The target is a FAD-binding domain-containing protein from Tsukamurella.

Target sequence: MRVAVVGAGIGGLAAASGLQRAGAEVIVLEQAARFLPRGSGLSLFSNGFAALRSLGLEEPVRAVLAEGPPSVPIGTMRADGTMLAAFAPATVADLRVIDRTDLHRALLSGLAPDTVRPGIRVEGLSSGTLDLGPSGLLEDAHVIVGADGIRSRVRGSHAGDPGAAYCGYGAWRGITDTPVVLPDGGETFGRGERFGYMPLRDGRVYWFAVRPSQADDLPEPGELHERYGAWHDPIPEILAATDLSRAGYQPTERLAHPLRTYSRGQATLVGDAAHAMPPTLGQGANLALEDAAVLVSLLRPLASDPDPREVPARLSAYDKARRPRTQRIARQAHLLGAAGQWDSPGVAFARDLALRLAPDRLLDRAFRLPQRWSPPD

Starting minibinder sequence: EEVRLTEKDLRTILDFLSEYREDIREDAEEDGDDDDSDLFKEDANFVARYMYVVPAIYNRQKKKRKRR

Co-folded model of the target and the binder:
């Protein structure tokens, strides 16, 4: 079975690796000429690990992770450092934060050499033919996997693409250059601003700073000390330990509306191409890995013995298995993300009071329930 | 510090809680496993109580302001 995967992100690499191991002929088309480190982290939960296990990728990923959960309390705070709520131990027992570069390398290790073709920009898809621009056409794929993110050209080739919507805020992301000793971890809520930080296995700290912005804002890294330098310890130290010129800023976006289907004919979508969401629940990478695991499971019987007539039915089963779950979590991420950005004194106070009154129950469903997912078979 | 709820604040909070309650119901329909029933029940109970408490705080604050 010949498979074209569009995009070499988390979902694309995971799907490509799983299908290649099953015996498919796989090519990954990546528009970037080379992979460059970006100073960003990702949260992995038990559902992400269950997907990695199904794909045969758990061992290489765990080799670059801490053995246990963070050794400090994980929770939510105010800007003065007052703890509002701590997650129950069970909610974070399987949580691991990974450098995105390390995760990407680990997923690449599952692929044969030359599977990823960098510098190839897919312009679109028509009648099973991929337009590669200057690189020509690709006409021979039995299966096309759109893993090309929120700006997906594979998704955009289908009628009714809703496109991206801006959430009204953007985020800085970085990793400290040197270790920082943390008394705790999680997220600090201000009024319209948030700052989160989590330890990596080597004592470096992944952090993010969320602030209101216009969609076209291009803030300078210097604002980070001005906005967050008077927040509680260890936030000023985290910023001081980071080469802020290497921190990245991006507007927060989601799909404007949920898709009615992830699959059409011989094409399907994984990850942000299907269900781009605000990062509120830390589930984006985990859901991309789940998508890959389900897709591989459904296509495995065709990997060495292709039947083009069965492809649409198997991709329809993929849609039915993935669309309700991923769209519900995307809606939750948007809803809770908006509440985290409340800037009125009254609504911010009400949010903080709710977190104090029912911390475990108020958040546990949104963070713990997604973790109970298991791959098919 | 004394934090006062405006009428706009009340609408914002109640709109959020209404949407959150619907989200609980949809989770129960999609993932309604026996192991999950306590999570849904406790979330729904908290939301129902908080939907009662927030207007009560607002009305008490409005009443105090009228007396002065």
């Amino acid at each position: 079975m010949r498979v074209a995967v569009v995009g070499a992100g988390i979902g694309g690499l995971a799907a490509a690796s799983g299908l290649q191991r099953a015996g498919a002929e796989v090519i990954v088309l990546e528009q970037a000429a080379r992979f460059l480190p970006r100073g960003s982290g990702l949260s992995l939960f038990s559902n992400g690990f269950a997907a990695l296990r199904s794909l045969g990728l758990e061992e290489p990923v765990r080799a670059v992770l801490a053995e246990g959960p963070p050794s400090v309390p994980i929770g939510t705070m105010r800007a003065d450092g007052t703890m509002l709520a701590a997650f129950a131990p069970a909610t974070v027992a399987d949580l691991r934060v990974i450098d995105r570069t390390d995760l990407h390398r680990a997923l690449l290790s599952g692929l044969a050499p030359d599977t990823v073709r960098p510098g190839i920009r897919v312009e679109g898809l028509s009648s099973g033919t991929l337009d590669l621009g200057p690189s020509g056409l690709l006409e021979d794929a039995h299966v096309i996997v759109g893993a090309d993110g929120i700006r997906s050209r594979v998704r955009g080739s289908h009628a009714g693409d809703p496109g991206a919507a801006y959430c009204g805020y953007g985020a800085w992301r970085g990793i400290t250059d040197t270790p920082v000793v943390l008394p705790d971890g999680g997220e600090t809520f201000g009024r319209g601003e948030r700052f989160g930080y989590m330890p990596l296995r080597d004592g470096r700290v992944y952090w993010f700073a969320v602030r209101p912005s216009q969609a076209d804002d291009l803030p300078e890294p210097g604002e980070l000390h001005e906005r967050y330098g008077a927040w509680h310890d260890p936030i000023p130290e985290i910023l001081a330990a980071t080469d802020l010129s290497r921190a990245g800023y991006q507007p927060t976006e989601r799909l404007a509306h949920p898709l009615r289907t992830y699959s059409r004919g011989q094409a399907t979508l994984v990850g942000d191409a299907a269900h781009a969401m605000p990062p509120t629940l830390g589930q984006g990478a985990n859901l991309a890995l789940e998508d890959a695991a389900v897709l591989v499971s459904l296509l495995r019987p065709l990997a060495s013995d292709p039947d083009p007539r069965e492809v649409p039915a198997r991709l329809s089963a993929y849609d039915k298995a993935r669309r309700p779950r991923t769209q519900r979590i995307a809606r939750q991420a948007h809803l809770l993300g908006a509440a985290g950005q409340w800037d009125s004194p009254g609504v911010a106070f009400a949010r903080d009071l709710a977190l104090r009154l029912a911390p475990d129950r108020l958040l546990d469903r949104a963070f713990r329930l997604p973790q109970r997912w298991s791959p098919p078979d | 510090e004394e934090v006062r709820l405006t009428e706009k604040d009340l609408r914002t909070i109640l709109d959020f809680l209404s949407e959150y309650r619907e989200d609980i119901r949809e989770d129960a329909e999609e993932d309604g496993d026996d192991d999950d029933s306590d999570l849904f029940k406790e979330d729904a109970n908290f939301v129902a109580r908080y939907m009662y408490v927030v207007p009560a705080i607002y009305n008490r604050q409005k009443k105090k302001r009228k007396r002065r």

All structures and binding effects here are computed rather than measured, and could be mistaken.

Trial 1 mutates binder Thr12 to Arg and Tyr50 to Phe. Thr12 rests on target Trp342 and Val347, while Tyr50 touches target Ala350 and Ala354 and hydrogen-bonds to the Ala350 backbone. The predicted binding verdict: improved. Arg12 trades Trp342 for a salt bridge with target Asp343, and Phe50 lies against target Leu353 and Ala354. Either the charge pair or the more nonpolar ring could be responsible. Both mutations enter the parent, the best design so far.

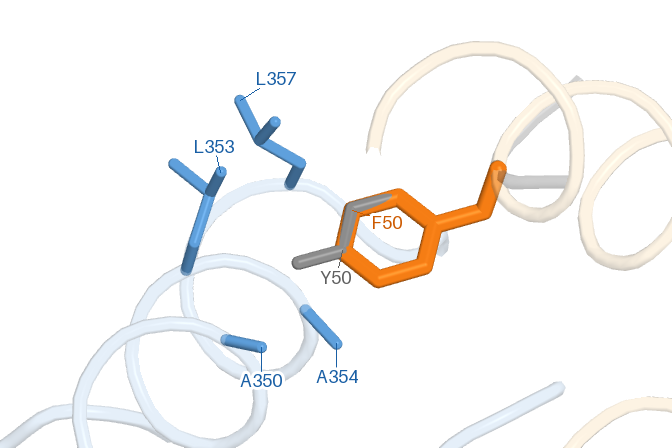
Tyr50 to Phe, with the old side chain gray, the new one orange, and target Ala350, Leu353, Ala354 and Leu357 blue. Here and below, any dashes link polar atoms that lie close in one sampled model; only those that persist from model to model count as bonds in the text.

Trial 2 mutates binder Arg49, which has no stable target contact, to Trp. Predicted target engagement improves relative to the parent. Trp49 reaches target Leu357, probably extending the hydrophobic interface with its broad ring, and is kept.

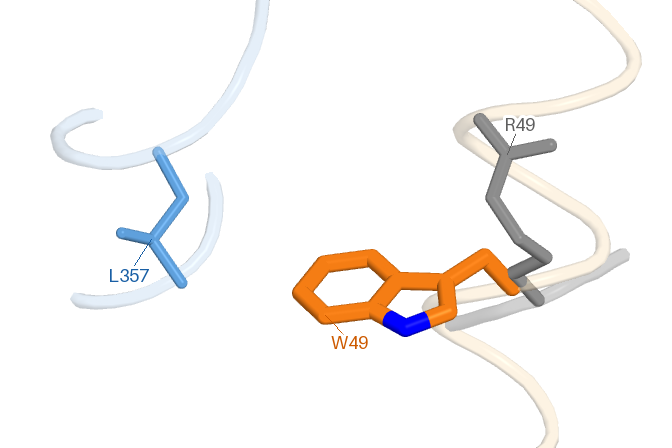
Arg49 to Trp, beside target Leu357.

Trial 3 mutates binder Asp9 to Val and Leu39 to Phe. Asp9 hydrogen-bonds to target Ser344 and touches Gly346 and Val347, while Leu39 meets target Arg361. The computed effect is strongly unfavorable for binding, and the parent stays. The binder cannot be placed reliably, so no contacts explain the result. Loss of the Ser344 hydrogen bond, which a valine side chain cannot make, is one possibility.

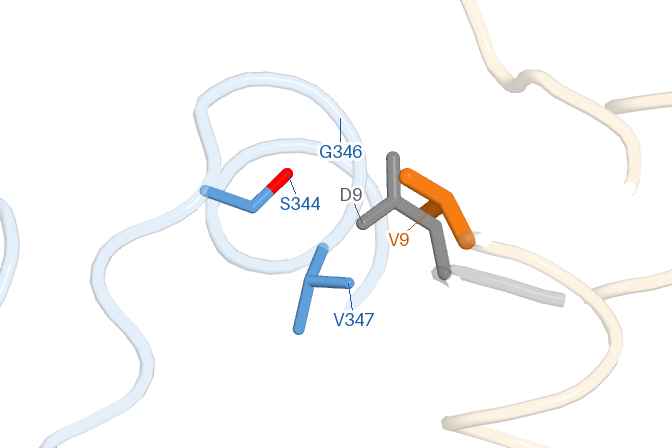
Asp9 to Val, with target Ser344, Gly346 and Val347.

Trial 4 mutates binder Phe46 to Tyr. Phe46 sits among target Leu357, Ala358, Pro359 and Leu362. The predicted binding call is a loss, so the parent stands. Tyr46 retains those neighbors and hydrogen-bonds to the target Ala354 backbone, but target Leu362 loses its backbone hydrogen bond with binder Tyr20 and its contact with binder Ile24. In this parent, accommodating the hydroxyl may cost more than it returns.

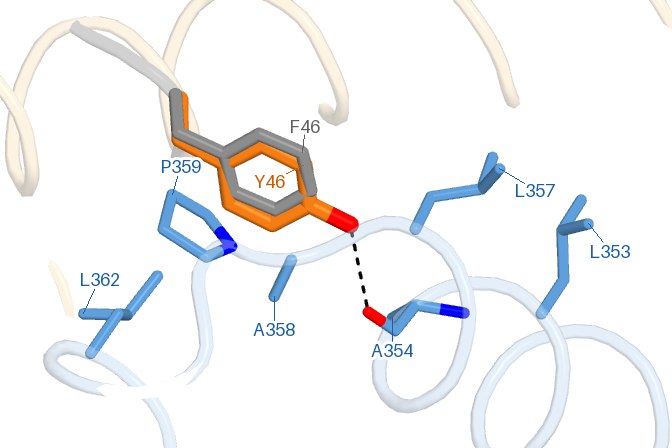
Phe46 to Tyr, among target Ala354, Leu357, Ala358, Pro359 and Leu362.

Trial 5 mutates binder Asp27 to Gln and Phe46 to Met. Asp27 forms salt bridges with target Arg328 and Arg365, hydrogen-bonds to Gln332 and touches Leu369; Phe46 occupies the patch just described. With these mutations, modelled binding appears greatly diminished, and neither is kept. Gln27 hydrogen-bonds to Arg328 and Gln332 but cannot form salt bridges, and Met46 misses target Leu357 and Pro359. Lost charge and reduced packing may both contribute.

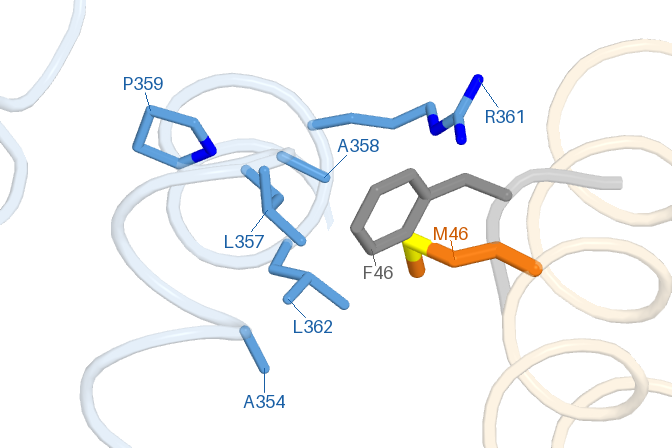
Phe46 to Met, with target Leu357, Ala358, Pro359 and Leu362.

Trial 6 mutates binder Asp43 to Ala and Phe46 to Tyr. Asp43 forms a salt bridge with target Arg361 and touches Leu362, also a neighbor of Phe46. The predicted verdict is improved binding, and both mutations carry forward. Ala43 only grazes Leu362, while Tyr46 keeps the ring's packing and hydrogen-bonds to the target backbone at Ala354 and Ala358. Only Ala43 distinguishes this design from trial 4, so the smaller residue may let the tyrosine settle better. Its effect without Tyr46 is untested.

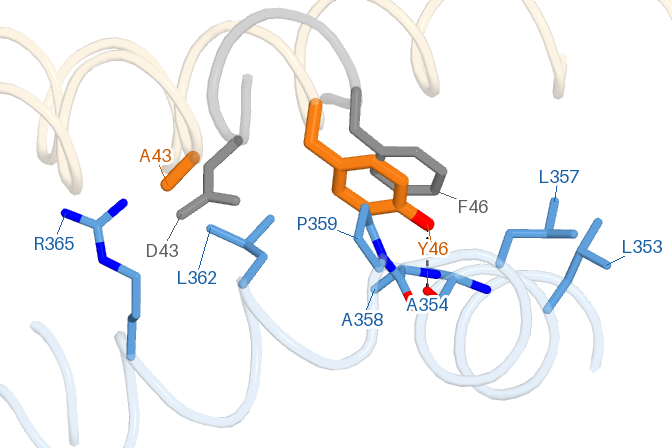
Phe46 to Tyr and Asp43 to Ala, with target Ala354, Ala358, Leu362 and Arg365.

Trial 7 mutates binder Asp23 to Phe and Leu39 to Phe. Asp23 pairs with target Arg331 and touches Leu335, and Leu39 now rests on target Arg365 and Leu369. Predicted engagement improves over the parent, and both mutations are adopted. Phe23 gives up the salt bridge and spreads across target Arg328, Arg331, Gln332 and Leu335, while Phe39 adds target Leu362 and Ala366. The rings probably bury more surface, including the arginines' aliphatic stems. Since Phe39 fits here, Val9 becomes the likelier culprit in trial 3.

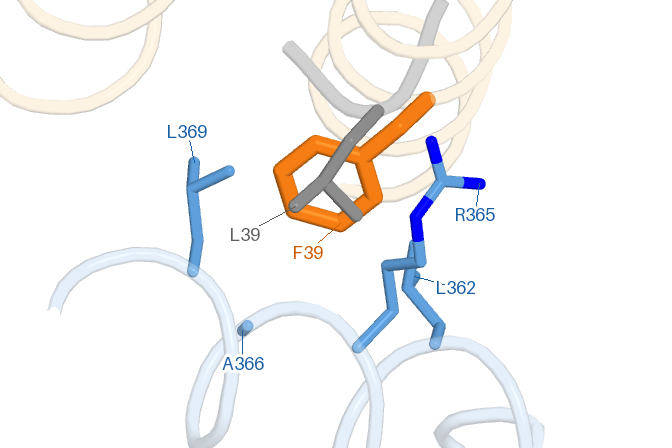
Leu39 to Phe, with target Leu362, Arg365, Ala366 and Leu369.

Trial 8 mutates binder Arg12 to Gly and Glu42 to Phe. Arg12 pairs with target Asp343 and touches Val347; Glu42 pairs with target Arg361 and touches Leu362. The expected effect on binding is highly unfavorable, so the parent remains. Gly12 makes no lasting contact, and Phe42 lies against target Pro359, Arg361 and Leu362. The lost salt bridges may be to blame, and glycine may also loosen the helix.

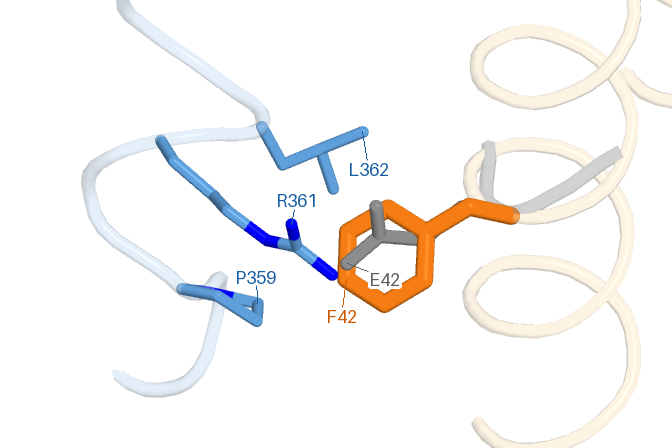
Glu42 to Phe, with target Pro359, Arg361 and Leu362.

Trial 9 mutates binder Phe16 to Tyr. Phe16 nestles against target Leu335, Ala339 and Trp342. The computed binding call is essentially no change, and the parent keeps Phe16. Tyr16 preserves the packing and hydrogen-bonds to the Leu335 backbone, which perhaps just repays the cost of removing water from its hydroxyl.

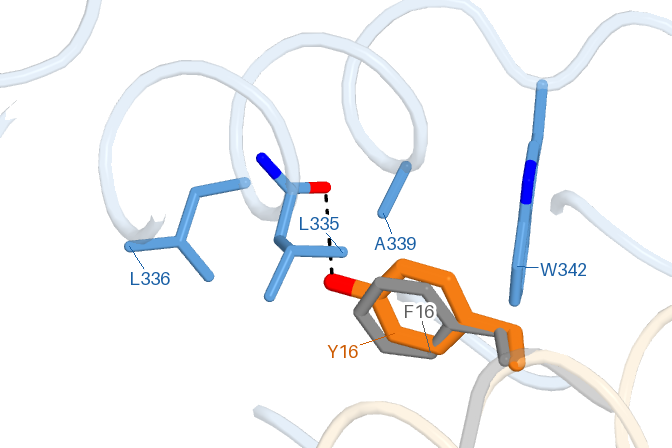
Phe16 to Tyr, with target Leu335, Leu336, Ala339 and Trp342.

Trial 10 mutates binder Arg12 to Leu and Asp36 to Ser. Both original residues form salt bridges, Arg12 with target Asp343 and Asp36 with target Arg365 and Arg372. With these mutations, predicted binding appears diminished, and both are dropped. Leu12 touches target Trp342 and Val347, while Ser36 only brushes the arginines and target Leu369. Binder Asp35 picks up Arg372, apparently not enough to replace the missing charge pairs.

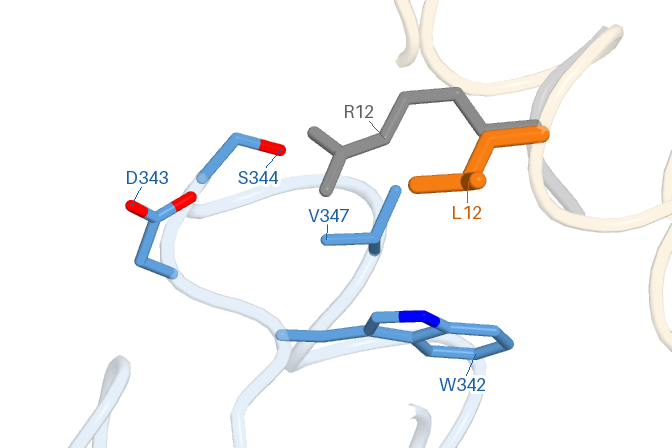
Arg12 to Leu, with target Trp342, Asp343 and Val347.

Trial 11 mutates binder Arg4, a loop residue that skims target Gly346, to Leu. The predicted binding verdict: roughly steady, leaving the parent unchanged. Leu4 makes the same glancing contact, so this side chain probably contributes little.

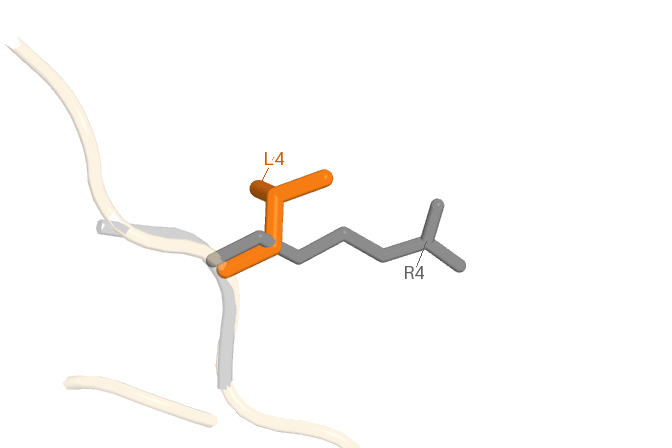
Arg4 to Leu, with no target residue near enough to draw.

Trial 12 mutates binder Val3 to Pro, Phe40 to Tyr and Tyr52 to Asp. Val3 touches target Pro345 and Phe349, Phe40 touches target Leu369, and Tyr52 has no consistent target partner. Modelled engagement improves on the parent, and all three are kept. These positions' contacts stay the same, but binder Glu2 now meets target Phe349, and binder Glu30 meets target Arg328. Proline may stiffen the loop, though the contacts single out no mutation.

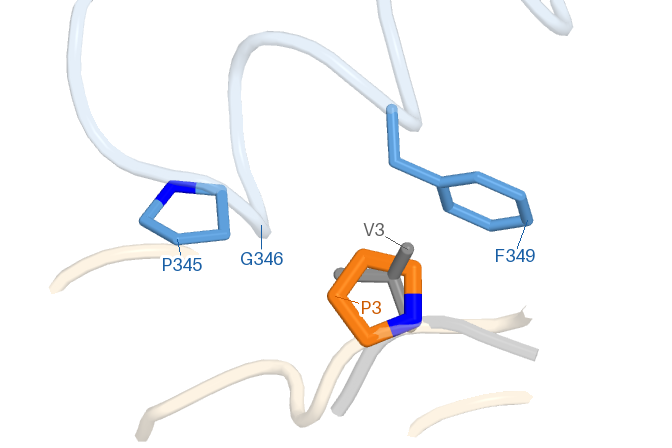
Val3 to Pro, with target Pro345, Gly346 and Phe349.

Trial 13 mutates binder Pro3 to Tyr and Tyr40 to Val. Pro3 lies on target Pro345 and Phe349, and Tyr40 on target Leu369. The predicted effect is unfavorable for binding, and neither is retained. Tyr3 holds only Phe349, Val40 has no regular target contact, and the contacts gained in trial 12 disappear. Valine is probably too short to reach Leu369, and tyrosine may fit the loop less well.

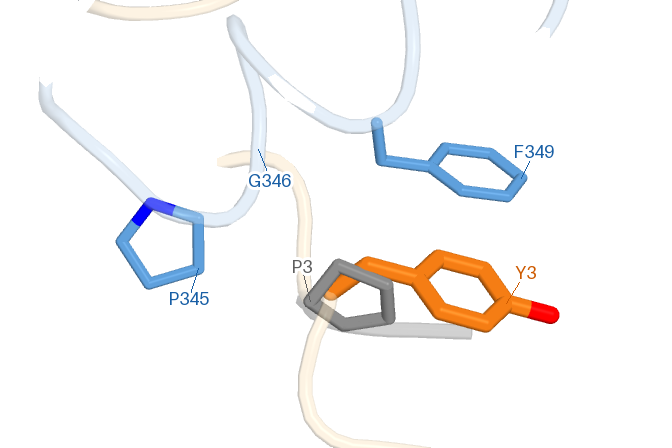
Pro3 to Tyr, with target Pro345, Gly346 and Phe349.

The best design comes from trial 12, retains the mutations of trials 1, 2, 6 and 7, and is predicted to bind far better than the start.

Final sequence: EEPRLTEKDLRRILDFLSEYREFIREDAEEDGDDDDSDFYKEAANYVAWFMDVVPAIYNRQKKKRKRR

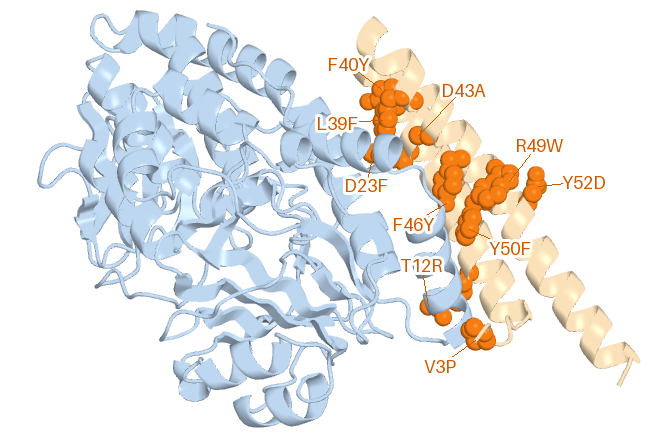
The final complex, with the target pale blue, the binder pale orange, and side chains that differ from the start as orange spheres.

The predictions favor a binder that covers this target's exposed nonpolar surface with aromatic rings: Phe or Tyr at 16 and Phe23 around target Leu335, Phe39 and Tyr40 at target Leu369, and Tyr46, Trp49 and Phe50 along target Leu353 to Leu362. Tyr46 is favored alongside a small Ala43, and compact Pro3 suits target Pro345 and Phe349. They also favor complementary polar groups: binder Asp9 at target Ser344, Arg12 at target Asp343, and Asp27, Asp36 and Glu42 facing the target's arginines. They argue against removing those groups or shrinking the rings at 40 and 46, although that evidence comes from paired mutations, and against assuming that an extra hydrogen bond alone will help.